An isoleucine flanked by two prolines marks a loop on the target, an allene oxide cyclase barrel-like domain-containing protein from Actinomycetes. Beside that loop, the strands present a mix of hydrophobic and charged side chains. The binder is a 66-residue minibinder, and each candidate below applies one or more swaps to the best design so far. However plausible they look, all structures and binding effects here are computed, not measured.

Target sequence: MRRQTLLLRFEPRATPPTDDPPTFDVTSGPGTVTLLEGDEDGVPTSARYASHVTMTGEDTFEETGEITFDGGSFTLSTPIPGVMQEFPESGMVLGAVTWRVQGSGRFSGASGLVSSNFAFQTDGSGAIEEQVARIVLP

Starting binder sequence: MYSDFTPDEYREIGERMAAFIERQGGPLKDLSDRILKKLEMFFKKNPETKKDREILAEVERLLKER

The predicted pose of the binder on its target:
Amino acid sequence: MRRQTLLLRFEPRATPPTDDPPTFDVTSGPGTVTLLEGDEDGVPTSARYASHVTMTGEDTFEETGEITFDGGSFTLSTPIPGVMQEFPESGMVLGAVTWRVQGSGRFSGASGLVSSNFAFQTDGSGAIEEQVARIVLP
Amino acid sequence: MYSDFTPDEYREIGERMAAFIERQGGPLKDLSDRILKKLEMFFKKNPETKKDREILAEVERLLKER
């Protein structure tokens, strides 16, 4: 059993919300992957991420999706709702979500948590997302 | 596994969330009730540092006022 902590940084995009309740897609990539703790062998240095978000309240949401690396991926879901809040004066949306993840490919048998924090400009001019993954590998 | 984090995981998530918000957003008083409740949830079980306890106390104060 091996443990890793990865820092992932993305500049995501979200599609306009559709449907009722509102849903939208988020994509990002390539983003950077940095090993913060654990075994260095075979750690990818980049990733892409894609997810599907469904709003469950005014500022709460559920999310499913995938973080994709060279040769492997994590599937993700929200065990508790994520949150986001618009700040009109700064033109920002800030939020946070935590995912349970399960791995496949090179990460087969892995499981863990990803804590994601994000900031989007409401005018679409930029976004940042920082994810910290704590993974247990077989 | 779907429903629970360990107390250390809750605290760490709260610390990362609070730090990110400070870098991007500003004072806790401007956060929505839902974000404040999530911070409260993450710190409630295991506030280890003085900063953790100060954040939790301010969050609880703000929620009480609203």

## Candidate 1: M1Y/R16V

The predicted effect of M1Y/R16V is reduced target engagement relative to the starting design. The swaps put an aromatic ring at the binder's N-terminus and replace a long, charged side chain in helix 1 with a short, branched one. Neither design can be placed reliably on the target, so contacts cannot explain the difference. Both swaps are dropped.

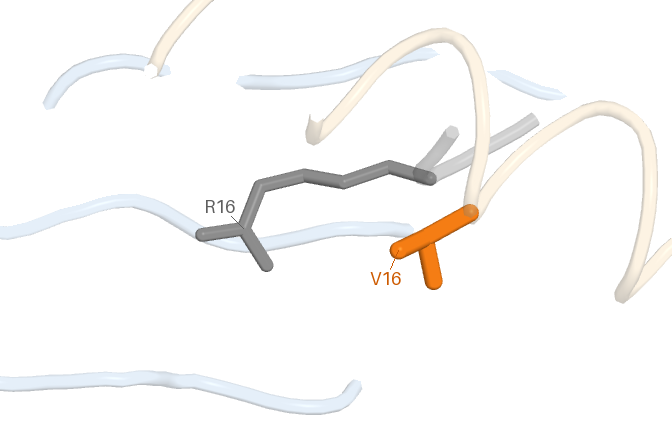
R16V, with the old binder laid onto the new pose, the old side chain in gray and the new in orange; target residues, blue in close-ups, are too distant to be drawn here. Throughout, dashed lines are the polar contacts of just the one model drawn; only those that persist from model to model count as bonds in the text.

## Candidate 2: K38R

With K38R on the binder, predicted binding is up sharply over the starting design, and the complex now has a well-defined pose. R38, in helix 2, hydrogen-bonds to the backbone of target P81 and rests against target V83. Lysine carries the same charge, so the gain probably comes from arginine's reach and hydrogen-bonding geometry. K38R is carried forward.

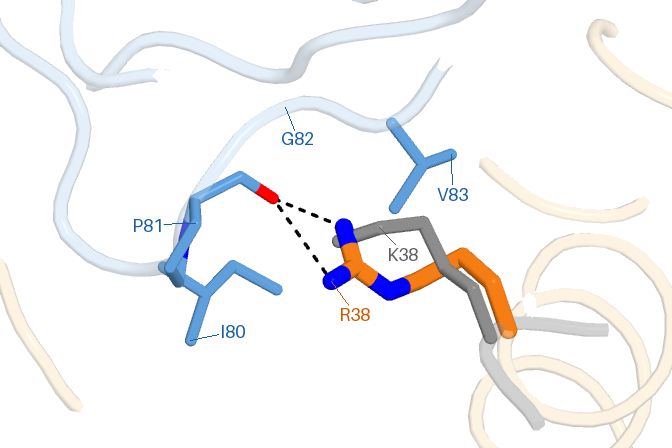
K38R beside target I80, P81, G82 and V83.

## Candidate 3: S3D

Modelled binding after S3D is on par with that of the best design so far. Neither serine nor aspartate keeps a lasting contact with the target from this spot in the N-terminal loop. Binder Y2 settles against target P79 and I80, but with no evident net benefit, and S3 stays.

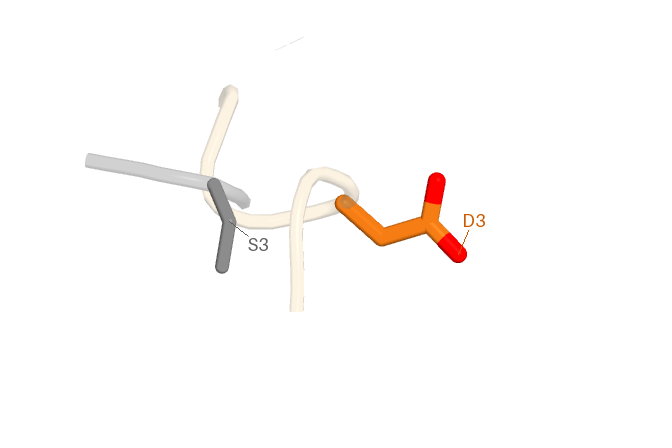
S3D, with the old binder laid onto the new pose and no target residue near enough to draw.

## Candidate 4: M17F/R34Y

M17F/R34Y is predicted to make a poorer binder than the best design so far. In helix 1, M17 touches target A96, and phenylalanine extends that contact to target G95 and N117. In helix 2, tyrosine stays against target D59 and T60 but gives up R34's salt bridge to D59 and its contact with target V83.

Binder S32 also loses its hydrogen bond to target Q85, and binder F42 leaves target I80. The bulky rings may shift the binder's seating, though neither can be blamed alone. Neither is kept.

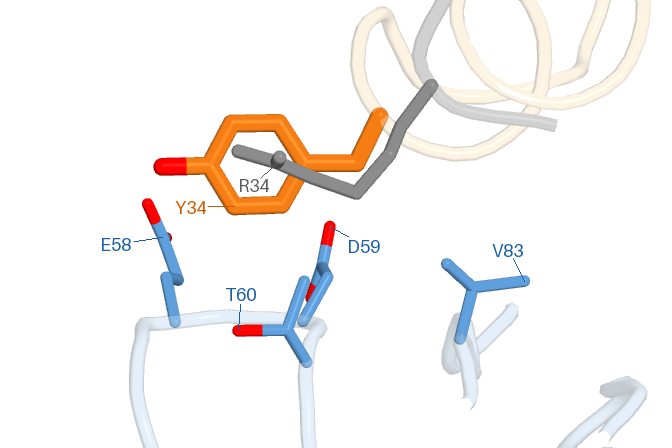
R34Y beside target E58, D59, T60 and V83.

## Candidate 5: E9R/R23D

Under E9R/R23D, interaction with the target is expected to be strongly disfavoured. Both swaps reverse a charge in helix 1. E9 forms a salt bridge with target R100 and lies against target L113, while R23 pairs with target E130. The variant has no reliable pose, plausibly because like charges would now face each other at both sites. The share of each swap is unknown, and both are discarded.

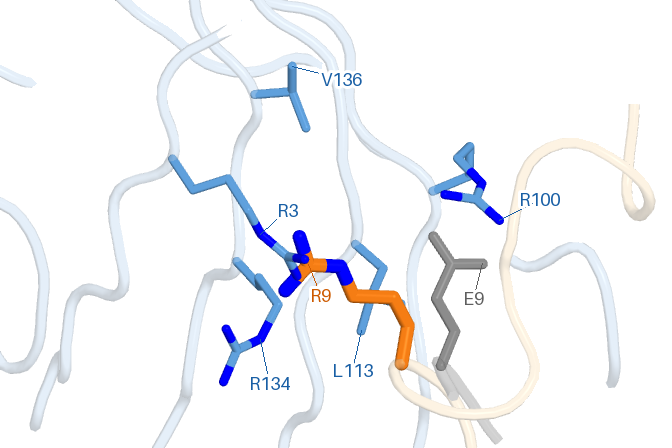
E9R, laid onto the earlier design's pose, near target R100, L113 and R134.

## Candidate 6: F42V

Introduced into this binder, F42V is a large setback for predicted binding. The F42 ring in helix 2 leans on target I80, the isoleucine between the prolines, and with valine the binder has no dependable placement. At this stage the design may rely on that contact, or valine's branched side chain may suit the helix poorly. F42 stays.

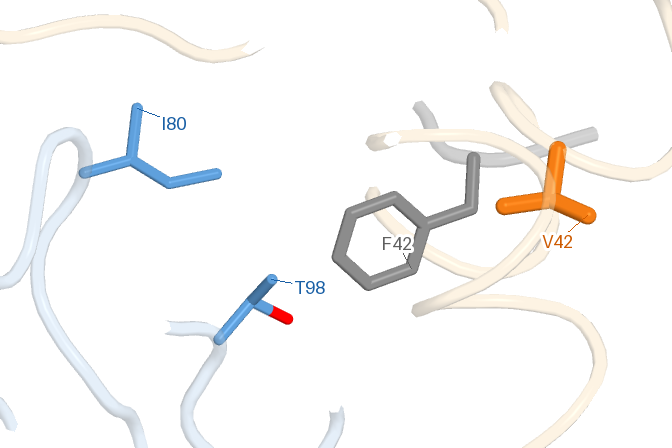
F42V, laid onto the earlier design's pose, near target I80 and T98.

## Candidate 7: R38L/F42D

The computed effect of R38L/F42D is greatly reduced engagement relative to the best design so far, and no trustworthy pose emerges. Leucine's side chain cannot supply R38's hydrogen bond to the backbone of target P81, and aspartate would put a charge where F42 meets the hydrophobic target I80. Either could contribute, and both are dropped.

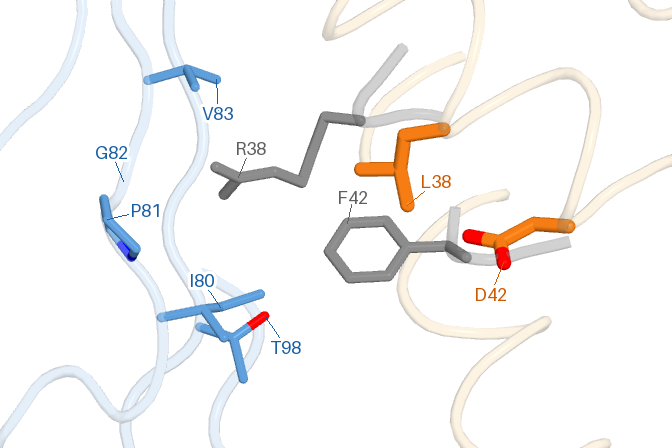
R38L/F42D with target I80, P81, G82, V83 and T98.

## Candidate 8: D4P

With D4P on the binder, predicted binding is down steeply against the best design so far. D4, in the N-terminal loop, only grazes target R100. Proline gains a backbone hydrogen bond to that residue, while binder I35 loses contact with target M84. These modest changes do not account for so large a drop, although proline's rigidity may constrain the loop. The swap is not kept.

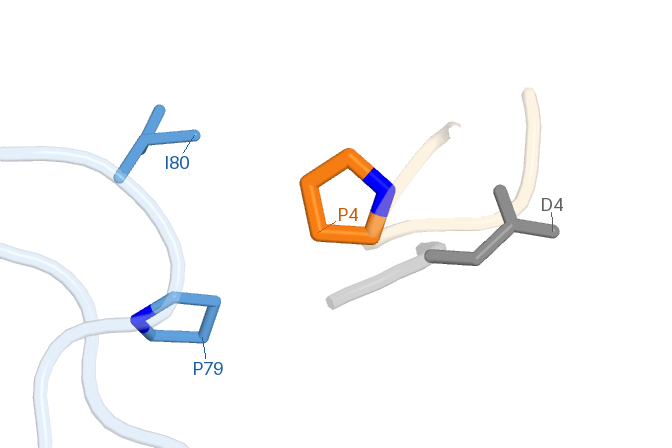
D4P beside target P79 and I80.

## Candidate 9: L31S/R34Y

Modelled binding after L31S/R34Y is far worse than that of the best design so far. L31, in the loop between the helices, brushes target Q85, F87 and L94, and serine no longer reaches L94. Y34 again lacks the salt bridge to target D59 and the contact with target V83.

Binder D30 and I35 pick up target F87, but elsewhere binder F5 and E9 let go of target R100, and binder I13 leaves target L113. This suggests a shift across the interface, which cannot be assigned to either swap. Both are dropped.

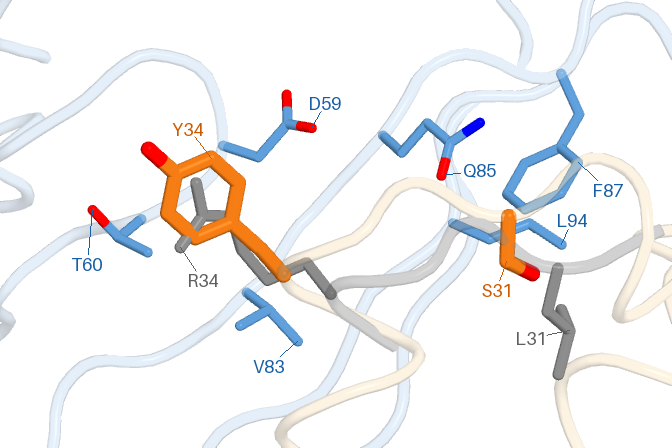
L31S/R34Y with target D59, T60, V83, Q85, F87 and L94.

## Candidate 10: I21Y/R34H

I21Y/R34H is expected to give a poorer binder than the best design so far. In helix 1, tyrosine keeps I21's contact with target L94 and adds target G95. Histidine trades R34's salt bridge with target D59 for a hydrogen bond and loses target T60 and V83. Binder I13 comes off target L113 and binder F20 off target L94, the latter perhaps crowded by its new neighbour. Neither swap is carried forward.

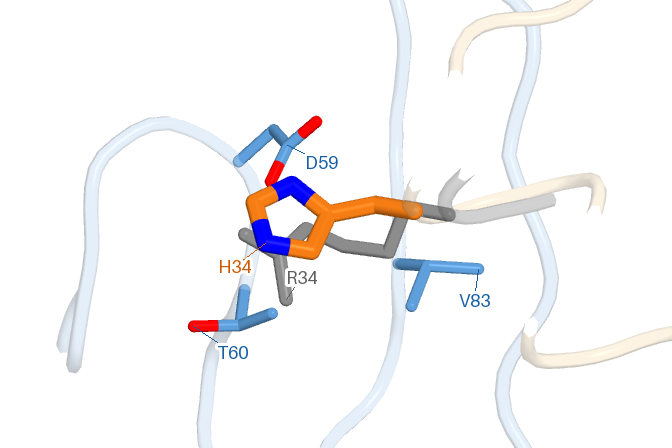
R34H beside target D59, T60 and V83.

## Candidate 11: E12F

Under E12F, interaction with the target is predicted to be favoured over the best design so far. E12, in helix 1, forms a salt bridge with target R134. Phenylalanine still lies against R134 and also reaches target V132, while binder D8 takes over the salt bridge. The likely benefit is that more hydrophobic strand surface is covered while the arginine keeps a partner.

Binder I21 and Q24 lose contact with target L94, and Q24 also with target A119. E12F nonetheless comes out ahead and joins K38R.

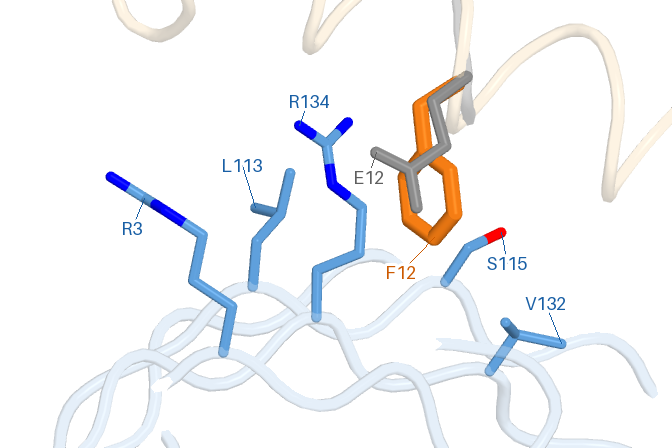
E12F near target L113, S115, V132 and R134.

## Candidate 12: R34T

Introduced into this binder, R34T is a neutral change for predicted binding. Threonine hydrogen-bonds to target D59 and stays against both D59 and target V83, though not target T60. The salt bridge therefore seems dispensable. Unlike tyrosine and histidine, threonine preserves the V83 contact, but those rings came with other swaps, so the comparison is only suggestive. R34 stays.

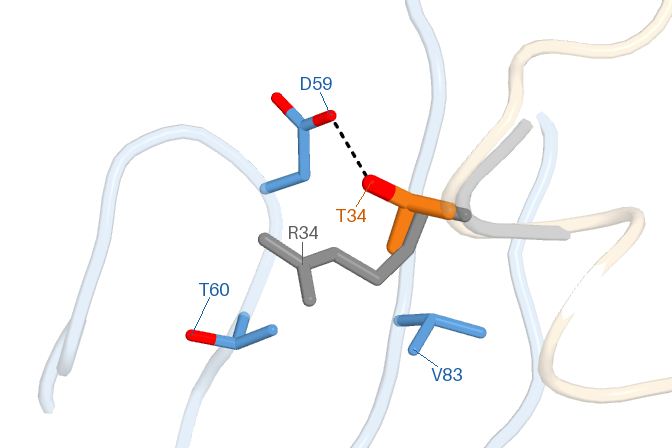
R34T beside target D59, T60 and V83.

## Candidate 13: M17Q

The modelled effect of M17Q is reduced engagement relative to the best design so far. Glutamine touches target A96 as methionine does, but its polar amide is probably a poorer match for that small nonpolar surface. Binder R38 gains a hydrogen bond to target T98 while slipping off target I80, and binder I35 loses target M84. M17 is retained.

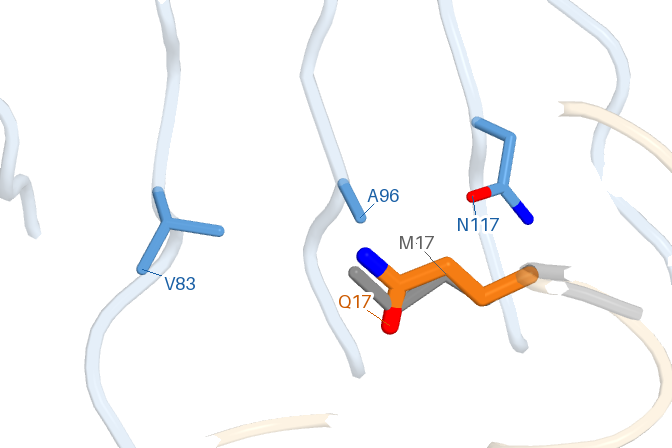
M17Q near target V83, A96 and N117.

## Candidate 14: R38F

With R38F on the binder, computed binding is far down against the best design so far. The ring still meets target V83 but loses target I80 and the hydrogen bond to the backbone of target P81, supporting the idea that this position needs a donor.

Other contacts rearrange as well. Binder F12, F20 and Q24 gain target S115, G95 and L94, respectively, while binder D4, F5 and F20 lose target I80, T98 and F118. R38 stays.

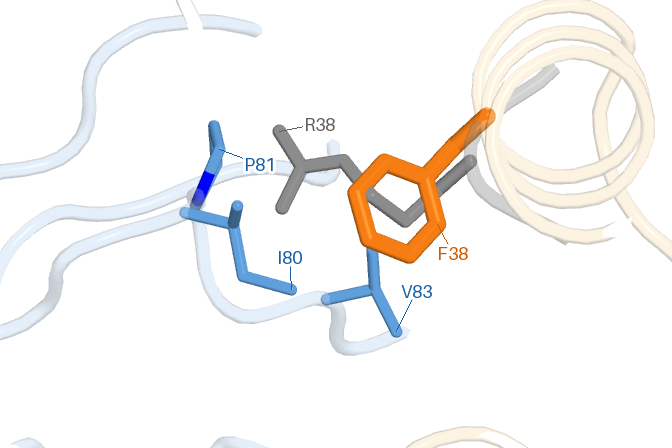
R38F, with the old binder laid onto the new pose, beside target I80, P81 and V83.

## Candidate 15: I35F

Predicted binding after I35F is level with that of the best design so far. I35, in helix 2, sits on target V83 and M84. Phenylalanine keeps both and spreads onto target Q85, L94, G95 and A96. There appears to be room for a ring, but the wider contact brings no clear advantage, and I35 is retained.

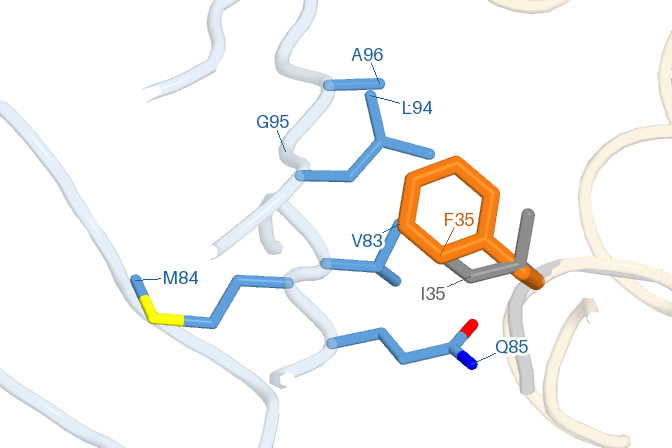
I35F with target V83, M84, Q85, L94, G95 and A96.

## Candidate 16: D4M/G26V

D4M/G26V is predicted to make a better binder than the best design so far. In that design, D4 touches target I80 and makes a backbone hydrogen bond to target R100; methionine keeps both and adds target P79. Between the helices, G26 has no lasting contact, whereas valine rests on target F87. Binder I21 also regains target L94.

Each swap lets a binder loop cover nonpolar target surface, which may explain the gain, but their contributions cannot be separated. Both are carried forward.

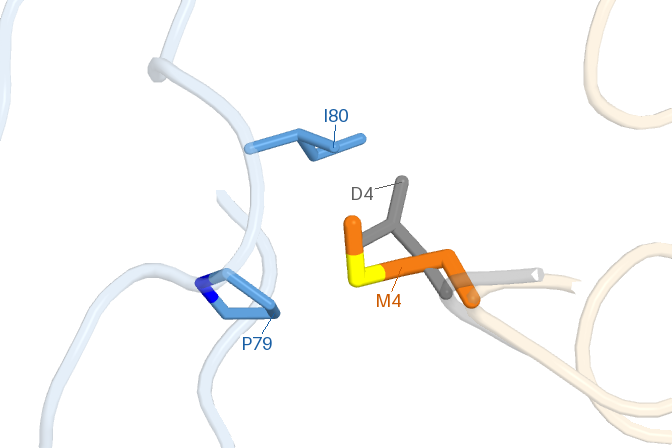
D4M beside target P79 and I80.

## Candidate 17: R38Q/F42A

Under R38Q/F42A, interaction with the target is expected to be essentially unaffected. Glutamine preserves the hydrogen bond to the backbone of target P81 and the contact with target V83, suggesting that a donor matters more here than a charge. Neither new side chain holds target I80. Binder F12 replaces I13 against target L113, and binder I21 and I35 lose target L94 and M84, respectively.

Losing the F42 ring is tolerated here, in contrast to F42V. Alanine may suit the helix better than valine, or the swaps kept since then may compensate. With no gain, R38 and F42 stay.

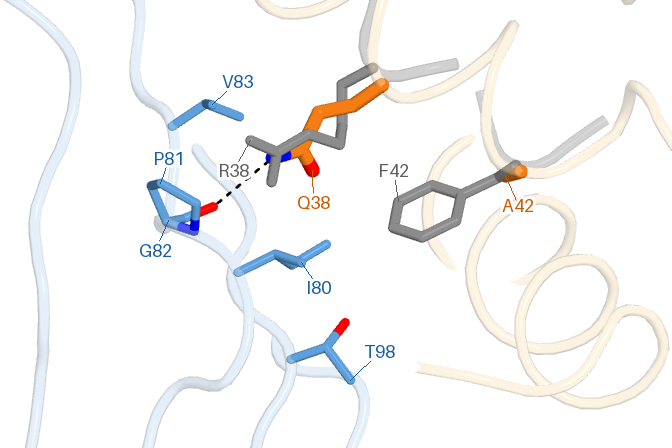
R38Q/F42A with target I80, P81, G82, V83 and T98.

## Candidate 18: D30L

Introduced into this binder, D30L is neutral for modelled binding. This loop position hydrogen-bonds to target Q85 through the backbone with either residue, which probably explains why the side chain matters little. D30 stays.

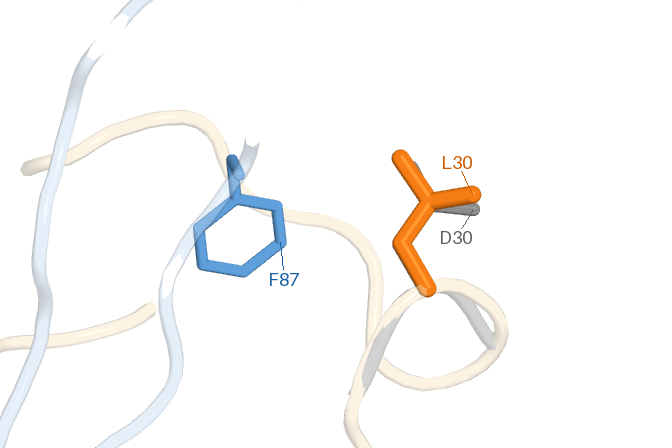
D30L near target F87.

## The best design overall

The best design is candidate 16, which carries D4M/E12F/G26V/K38R. It ranks far above the start in predicted binding, and its interface is modelled with confidence.

Final binder sequence: MYSMFTPDEYRFIGERMAAFIERQGVPLKDLSDRILKRLEMFFKKNPETKKDREILAEVERLLKER

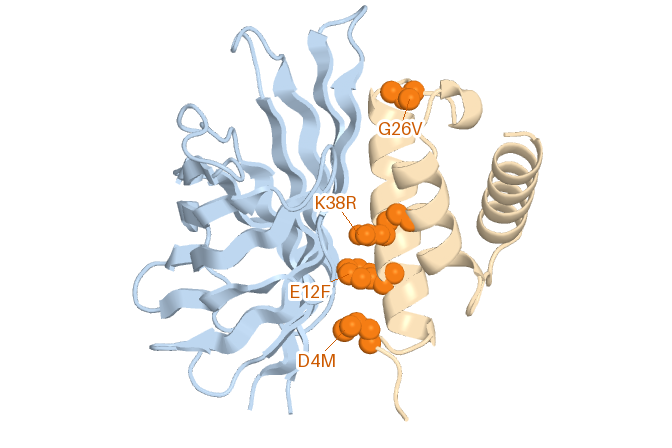
The whole final complex, with the target in pale blue, the binder in pale orange and the side chains that differ from the start as orange spheres.

## What this target wants

The predictions favour a hydrogen-bond donor at binder position 38 that reaches the backbone of target P81 while lying on target V83. Arginine does this, as does glutamine alongside F42A. Nearby, binder M4, F5 and F42 cover target I80. Position 34 accepts arginine or threonine against target D59 and V83, and position 35 accepts isoleucine or phenylalanine.

Along the strands, the predictions favour nonpolar side chains on helix 1, with F12 on target V132 and M17 on target A96. Binder F20 also covers a broad patch that includes target L94, F118 and I128. Complementary charges border this face, as binder D8, E9 and R23 pair with target R134, R100 and E130, respectively. In the loops, hydrophobic residues at positions 4 and 26 are favoured as a pair.

The single swaps to avoid put proline at 4, glutamine at 17, phenylalanine at 38 or valine at 42, and lysine is a poor substitute for arginine at 38. The predictions also disfavour reversing the charges at 9 and 23 together, R38L/F42D, and every tested pair that places a ring at 34. Added contacts alone do not ensure better predicted binding, so each swap is best judged by what happens across the whole interface.